# Antibody replacements against an anti-sigma factor antagonist

The target is the anti-sigma factor antagonist from a Rhodocyclaceae bacterium: MNVSTSTRDTVATIRLQGRFDFSVHREFREAVKSAVSASAVREIEIDLSAVSYMDSSALGMLLLSRENAATERKTVVLVRPAENVRQVLEVANFHKLFTIR

Starting antibody Fv, with its heavy chain (HC) and light chain (LC) each numbered sequentially: VH: EVQLQESGPSLVKPSQTLSLTCSVTGDSVTSGFLSWIRKFPGNKLEYMGYILTPENIDYHPSLKSRISITRDTSKNQHYLQLSSVTTEDTATYYCANELYGYWGEGTLVTVSA VL: DIVLTQSPATLSVTPGDSVSLSCRASQSVDGLLHWYQQKSHESPRLLIKYDNKRASGIPSRFSGSGSGTDFTLSINSVETEDFGMYFCQQSSGDYYTFGGGTKLEIK

Co-folded model of the target and the binder:
């Protein structure tokens, strides 16, 4: 599982690869913390295109990232989930809470 | 408004299979994701497992050999089966969506000869 | 598994007192620690989510604090409806676990 970040203009992108479960909690939390604290950043993209699996802990980590970003008036967007991950997001009704594109 | 309601037998004999149903009404946010949690005598809570999709079901390791969590989305119902029960499985059983904090009323199941 | 240890096991107070309930985790659950209240014959009720965020409809006298492995639920000016059990719960990866609970009872 890999977590990588990049920033372009006002958008920070956190890219996840592999299984998104609690094993990456520390790396993911630090990436989100950095993006939330960056004064130029207004939107945090979480790139799910290389994620093969998500569990309920990953859903909780995404919800927490949304809560933490909101305290700094920043938004979290989920991008490019594969079909199996998109089904998990839909079952949890994340389409009502996040922009998913 | 989301409501969760457990139903099933209140008394089960040892070695039998405990079967419970969770019916979900109201907002469909909880119809797909559901967890089962039980409370033993003495106020100890145990997380039993959840279902997200047919490919994404997770069970507590101590229960994995005898638990099944399934659902019927057309009926907005979730099901728990726990096989080979003993008196140590006596508990109040809850269905819940802990992502959003919704819990059913709970149903007491007693396992007794 | 992540063990959650709650203390004290029982806390006897008079309405109007302010109290703090402790939850300690065997490893970091920072960001994913939640608090529930359960009164006799009722379902658990979510009070605090994600360490310190009050759930919808929860009175402001309840607050959560702490991080990492050491968490506190505070109740400012306990009311008679507050007596009951309080549980912490972690929603981190392996298996969700609950603490053993703290019973808040009238003195």

All structures and binding outcomes here are computational predictions, not measurements.

1. What does LC G31E do to the starting design? Computed binding goes up. Glycine only grazes target L64, whereas glutamate lies against target H25, R29 and L64, hydrogen-bonding to H25 and forming a salt bridge with R29. An acid probably suits this patch because it complements both a hydrogen-bond donor and a positive charge. This mutant becomes the working design.

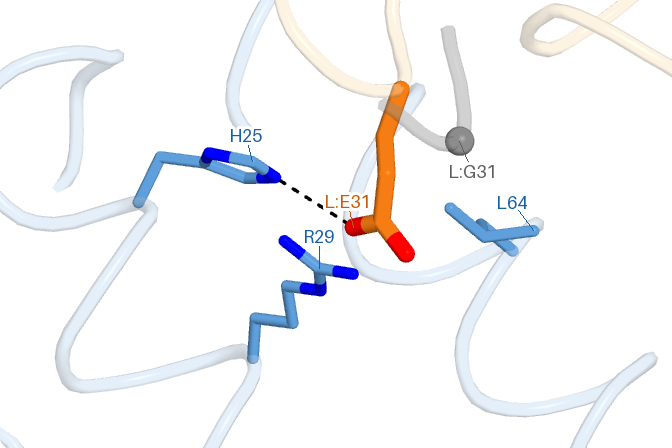
LC G31E beside target H25, R29 and L64, with the old side chain gray, the new one orange and target residues blue. Each close-up shows one of several predicted models, with close polar atoms joined by dashes; a bond that most other predictions lack is treated as absent in the text.

2. How does HC N56W fare? It underperforms the working design in silico and is dropped. Asparagine rests on target Y53 and hydrogen-bonds to the backbone of target M54. Tryptophan touches both, plus target V88, but gives up the bond, which the broader contact apparently cannot replace.

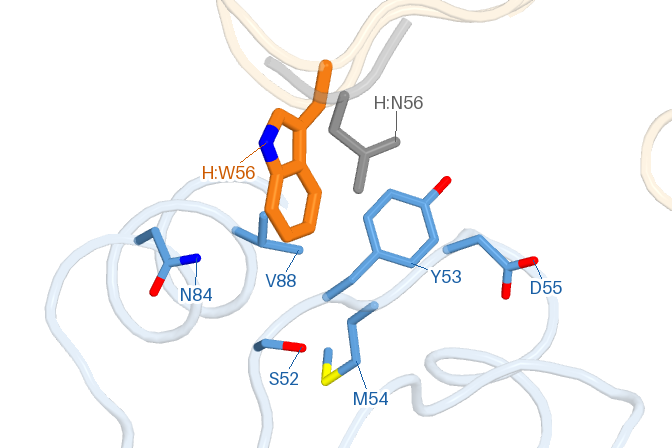
HC N56W near target Y53, M54 and V88.

3. What happens with HC T53R? Computed binding stays about level, so threonine remains. Both side chains sit against target Q87 and V88, and arginine adds a hydrogen bond to Q87. Losses elsewhere, including the contact between HC N56 and target Y53, may offset that addition.

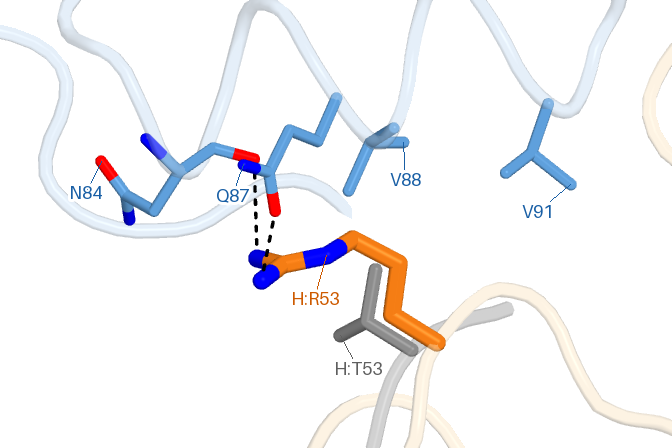
HC T53R with target N84, Q87, V88 and V91.

4. What is the effect of LC E31W? Computed binding goes down sharply, and glutamate stays. The mutant cannot be placed reliably on the target, so its contacts are unknown. A bulky, neutral ring cannot reproduce the salt bridge to target R29, which is one plausible cause.

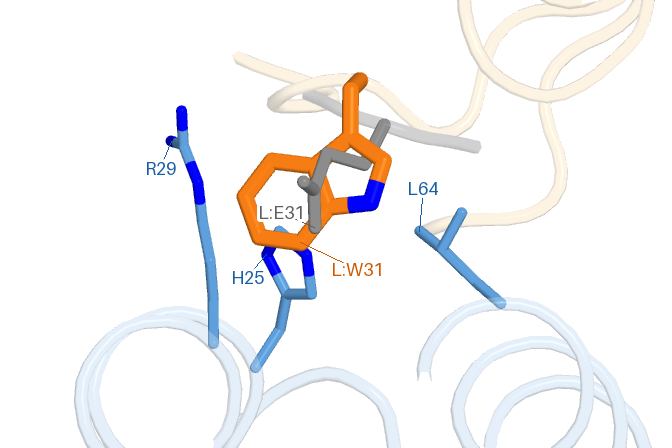
LC E31W laid onto the working design's pose, beside target H25, R29 and L64.

5. How does HC V29I compare? It roughly matches the working design in silico and is not kept. The backbone hydrogen bond to target N93 survives, while the packing contact moves from target K96 to L97, seemingly an even trade.

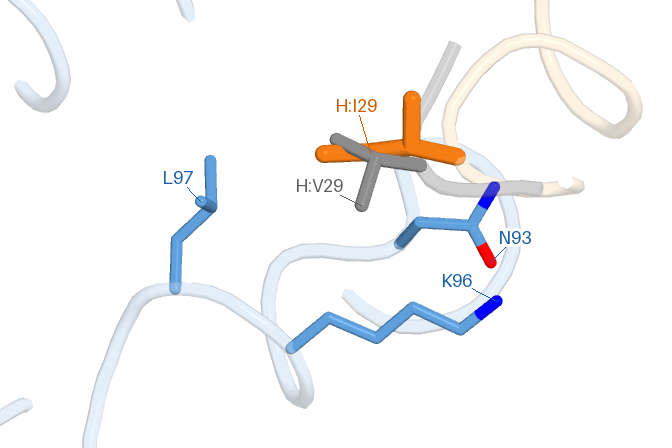
HC V29I beside target N93, K96 and L97.

6. What follows from HC G32L? Computed binding hardly moves, and glycine stays. Where glycine just brushes target V91, leucine makes a backbone-to-backbone hydrogen bond with it, as does neighboring HC F33. However, HC S28 and V29 lose their backbone bonds to target N93, so the changes may cancel.

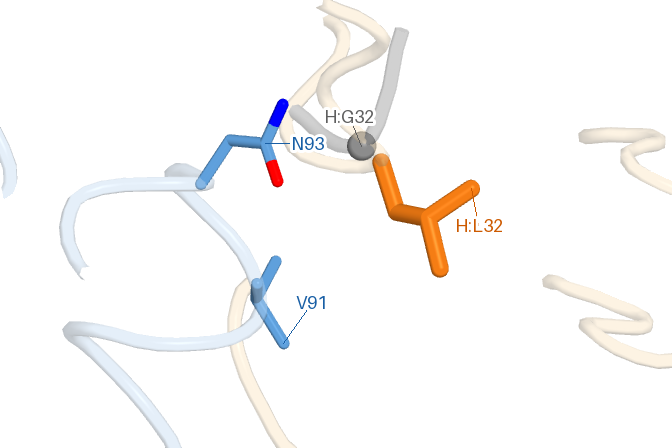
HC G32L next to target V91 and N93.

7. What does LC E31S + LC K53I do? The mutant underperforms in silico by a wide margin and is discarded. No dependable model of its complex emerges. The replacements remove both the acid that engages target H25 and R29 and the lysine that lies on target L64 and hydrogen-bonds to target N68. Either loss could matter, and their effects cannot be separated here.

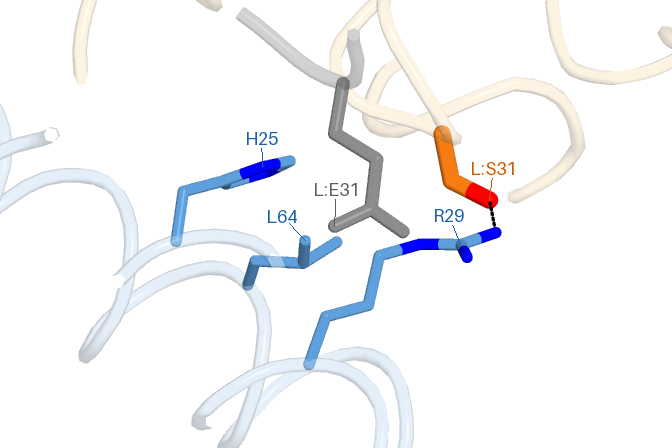
LC E31S with target H25, R29 and L64.

8. How does HC N56Q + HC D58N perform? It outperforms the working design in silico, and both replacements carry forward. Glutamine preserves asparagine's contact with target Y53 and its bond to the target M54 backbone, while HC position 58 has no stable contact before or after. Nearby contacts with target L59 and V88 are actually lost. The contacts therefore do not explain the gain, and neither replacement alone can be credited.

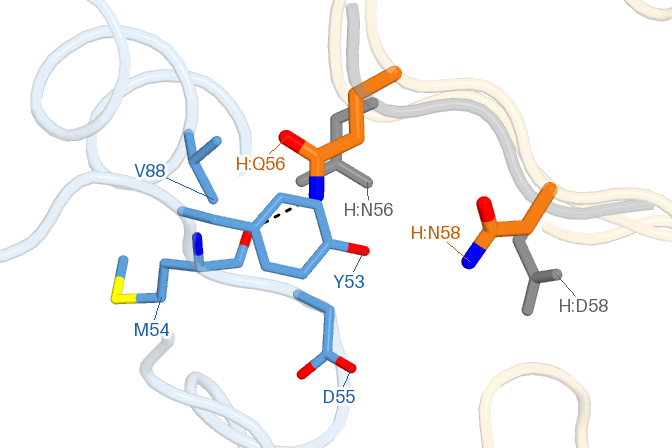
HC N56Q + HC D58N near target Y53, M54, D55 and V88.

9. What comes of HC E98L? Computed binding goes up, and leucine joins the working design. Neither residue holds a steady contact with the target, and HC Y100 loses a hydrogen bond to the backbone of target A92. The benefit may be indirect, perhaps through removing a charge or altering the CDR-H3 loop, but the contacts do not account for it.

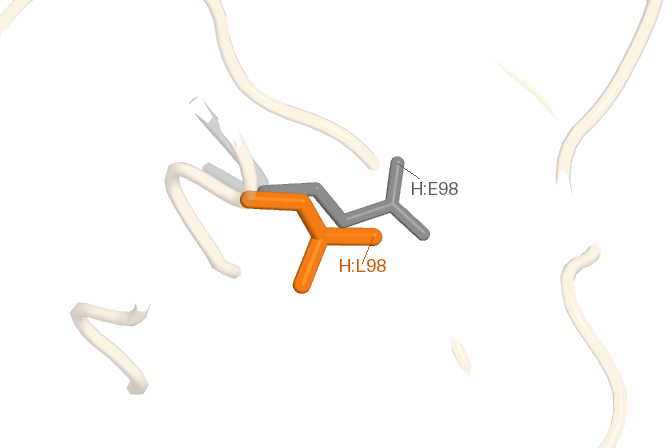
HC E98L, with no target residue close enough to be drawn.

10. What about LC Y50G? Computed binding goes down, so tyrosine stays. Its ring covers target G60 and L64, whereas glycine scarcely reaches L64. Contacts also shift elsewhere, but a likely cost is leaving this nonpolar stretch of helix uncovered.

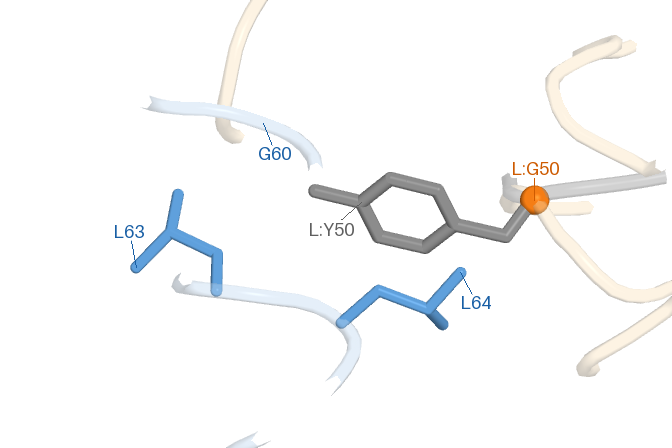
LC Y50G beside target G60, L63 and L64.

11. How does HC V29I behave in the present working design? Computed binding is again essentially unchanged, and valine remains. Valine now touches only target K96. Isoleucine keeps that contact, reaches target L97 and makes a backbone hydrogen bond to target N93, showing that extra contacts need not improve a prediction.

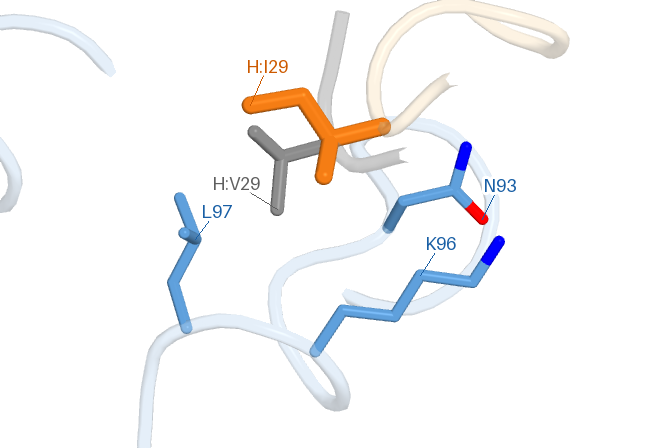
HC V29I with target N93, K96 and L97.

12. Where does LC Y50H lead? This mutant underperforms in silico and is set aside. Histidine retains tyrosine's contact with target L64 but not with target G60, which LC L32 picks up. The smaller, more polar ring seems to fit this surface less well.

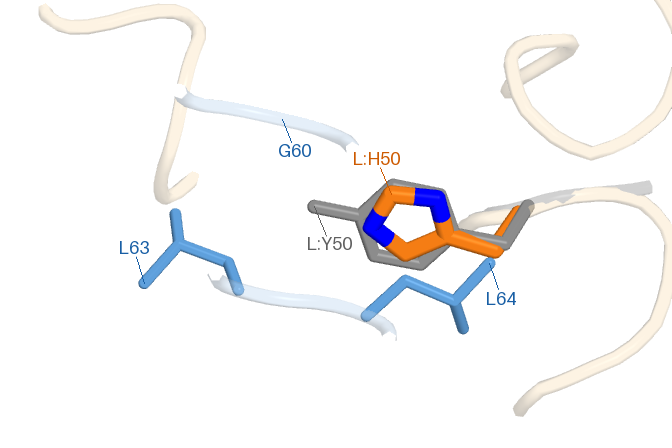
LC Y50H near target G60, L63 and L64.

13. What results from LC K49N + LC K53D? Computed binding goes down steeply, and both lysines are retained. Asparagine loses the salt bridge from LC K49 to target E67. Aspartate gives up the contacts of LC K53 with target L64 and N68 and puts a negative charge near E67. Trading attraction for repulsion probably explains the fall, though each replacement's share is unknown.

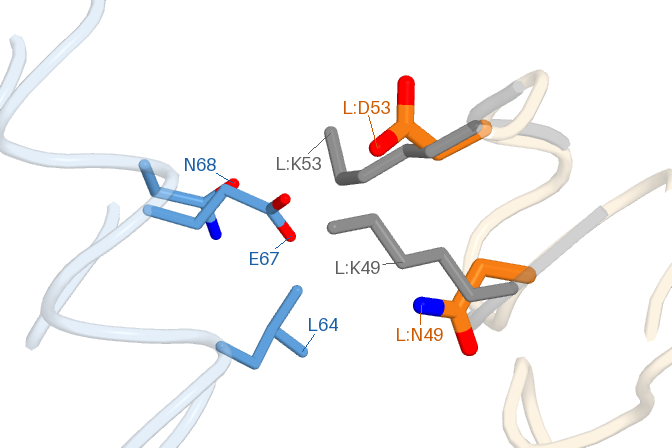
LC K49N + LC K53D beside target L64, E67 and N68.

14. How does LC Y50L turn out? It underperforms heavily in silico and is dropped. Leucine touches target L64 but, like glycine and histidine, misses target G60. Hydrophobicity alone thus appears insufficient, and tyrosine's long, flat shape may matter. The contacts do not explain why leucine fares worse than glycine.

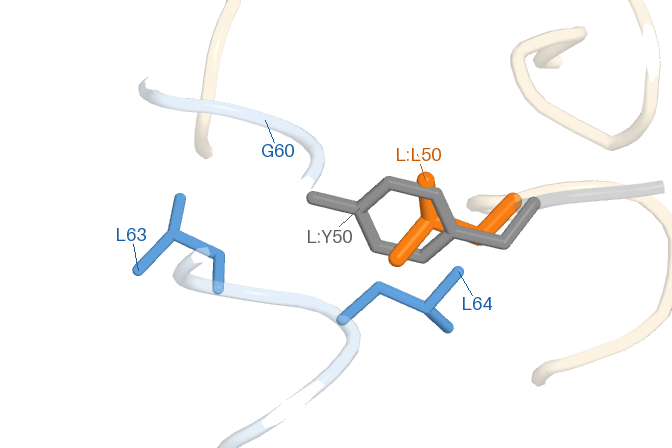
LC Y50L with target G60, L63 and L64.

15. What is the result of HC Y100H? The mutant is on a par with the working design in silico, so tyrosine stays. Tyrosine lies against target L63 and L97, while histidine reaches only L63. This suggests that the L97 contact contributes little.

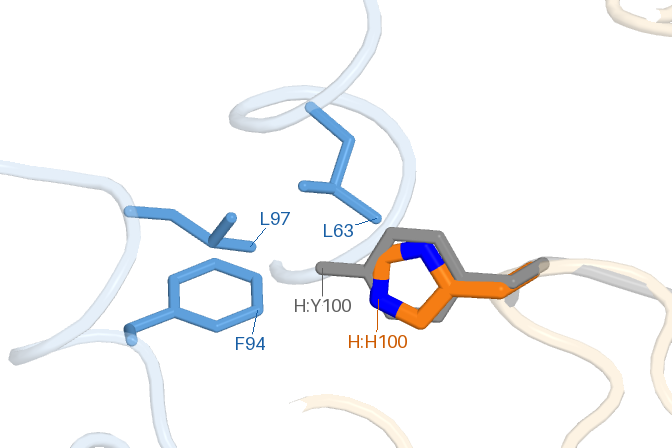
HC Y100H near target L63, F94 and L97.

16. How does the design respond to LC S92G? Computed binding holds roughly steady, and serine remains. Serine rests against target F22, whereas glycine only skims target F22 and S57. The serine side chain seems dispensable, perhaps because LC L32 also covers F22.

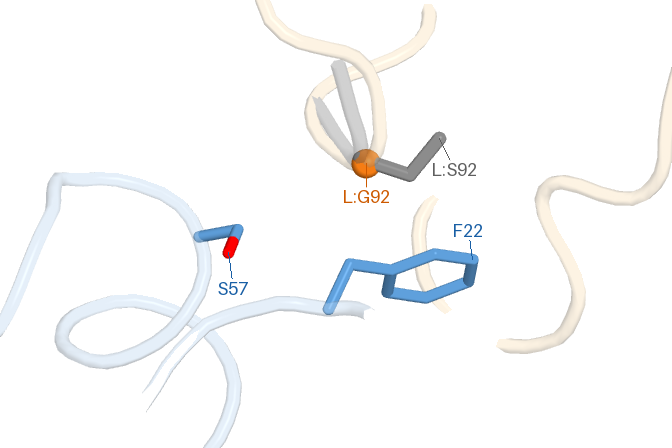
LC S92G beside target F22 and S57.

17. What does HC G32N do? It leaves computed binding about the same and is not adopted. Glycine's glancing contacts with target V91 and N93 give way to a backbone-to-backbone hydrogen bond with V91, while HC V29 loses touch with target K96. As with leucine at this position, the new bond brings no net predicted gain.

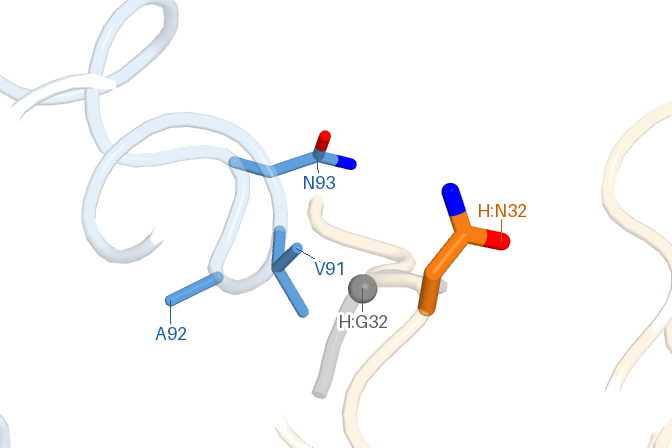
HC G32N with target V91, A92 and N93.

The best design overall carries LC G31E + HC N56Q + HC D58N + HC E98L. It far outperforms the starting design in silico, and its interface is predicted with confidence.

Its sequence is: VH: EVQLQESGPSLVKPSQTLSLTCSVTGDSVTSGFLSWIRKFPGNKLEYMGYILTPEQINYHPSLKSRISITRDTSKNQHYLQLSSVTTEDTATYYCANLLYGYWGEGTLVTVSA VL: DIVLTQSPATLSVTPGDSVSLSCRASQSVDELLHWYQQKSHESPRLLIKYDNKRASGIPSRFSGSGSGTDFTLSINSVETEDFGMYFCQQSSGDYYTFGGGTKLEIK

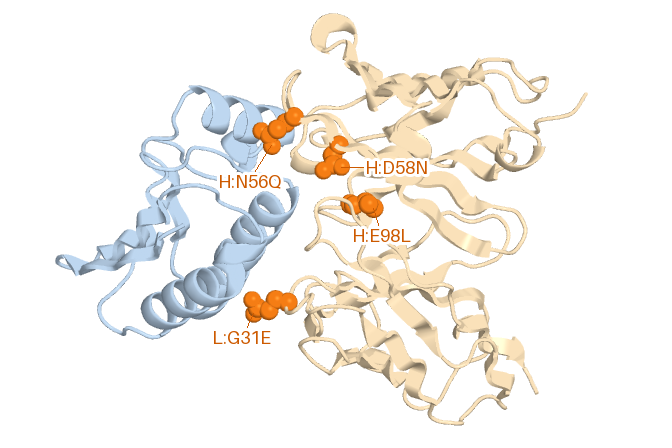
The whole final complex, with the target pale blue, the binder pale orange and side chains that differ from the start as orange spheres.

The predictions favor a light chain that matches the charges and shape of the target's helices. That means glutamate at LC 31, alongside LC D30, facing target H25 and R29. In the final model, LC E31 bonds to H25 and LC D30 supplies the salt bridge to R29. It also means tyrosine at LC 50 across target G60 and L64, and lysines at LC 49 and 53 by target E67 and N68, although the lysines are tested only in double mutants.

On the heavy chain, the predictions favor an amide at HC 56 that bonds to the target M54 backbone, best as glutamine paired with HC N58, along with leucine at HC 98. HC L99, never varied, covers target L59 and L63. The replacements tried at HC 29, 32, 53 and 100 and LC 92 make little computed difference. The choices to avoid, by these predictions, are tryptophan at LC 31 or HC 56, glycine, histidine or leucine at LC 50, and combinations that strip away the light chain's charged contacts or put an acid beside target E67.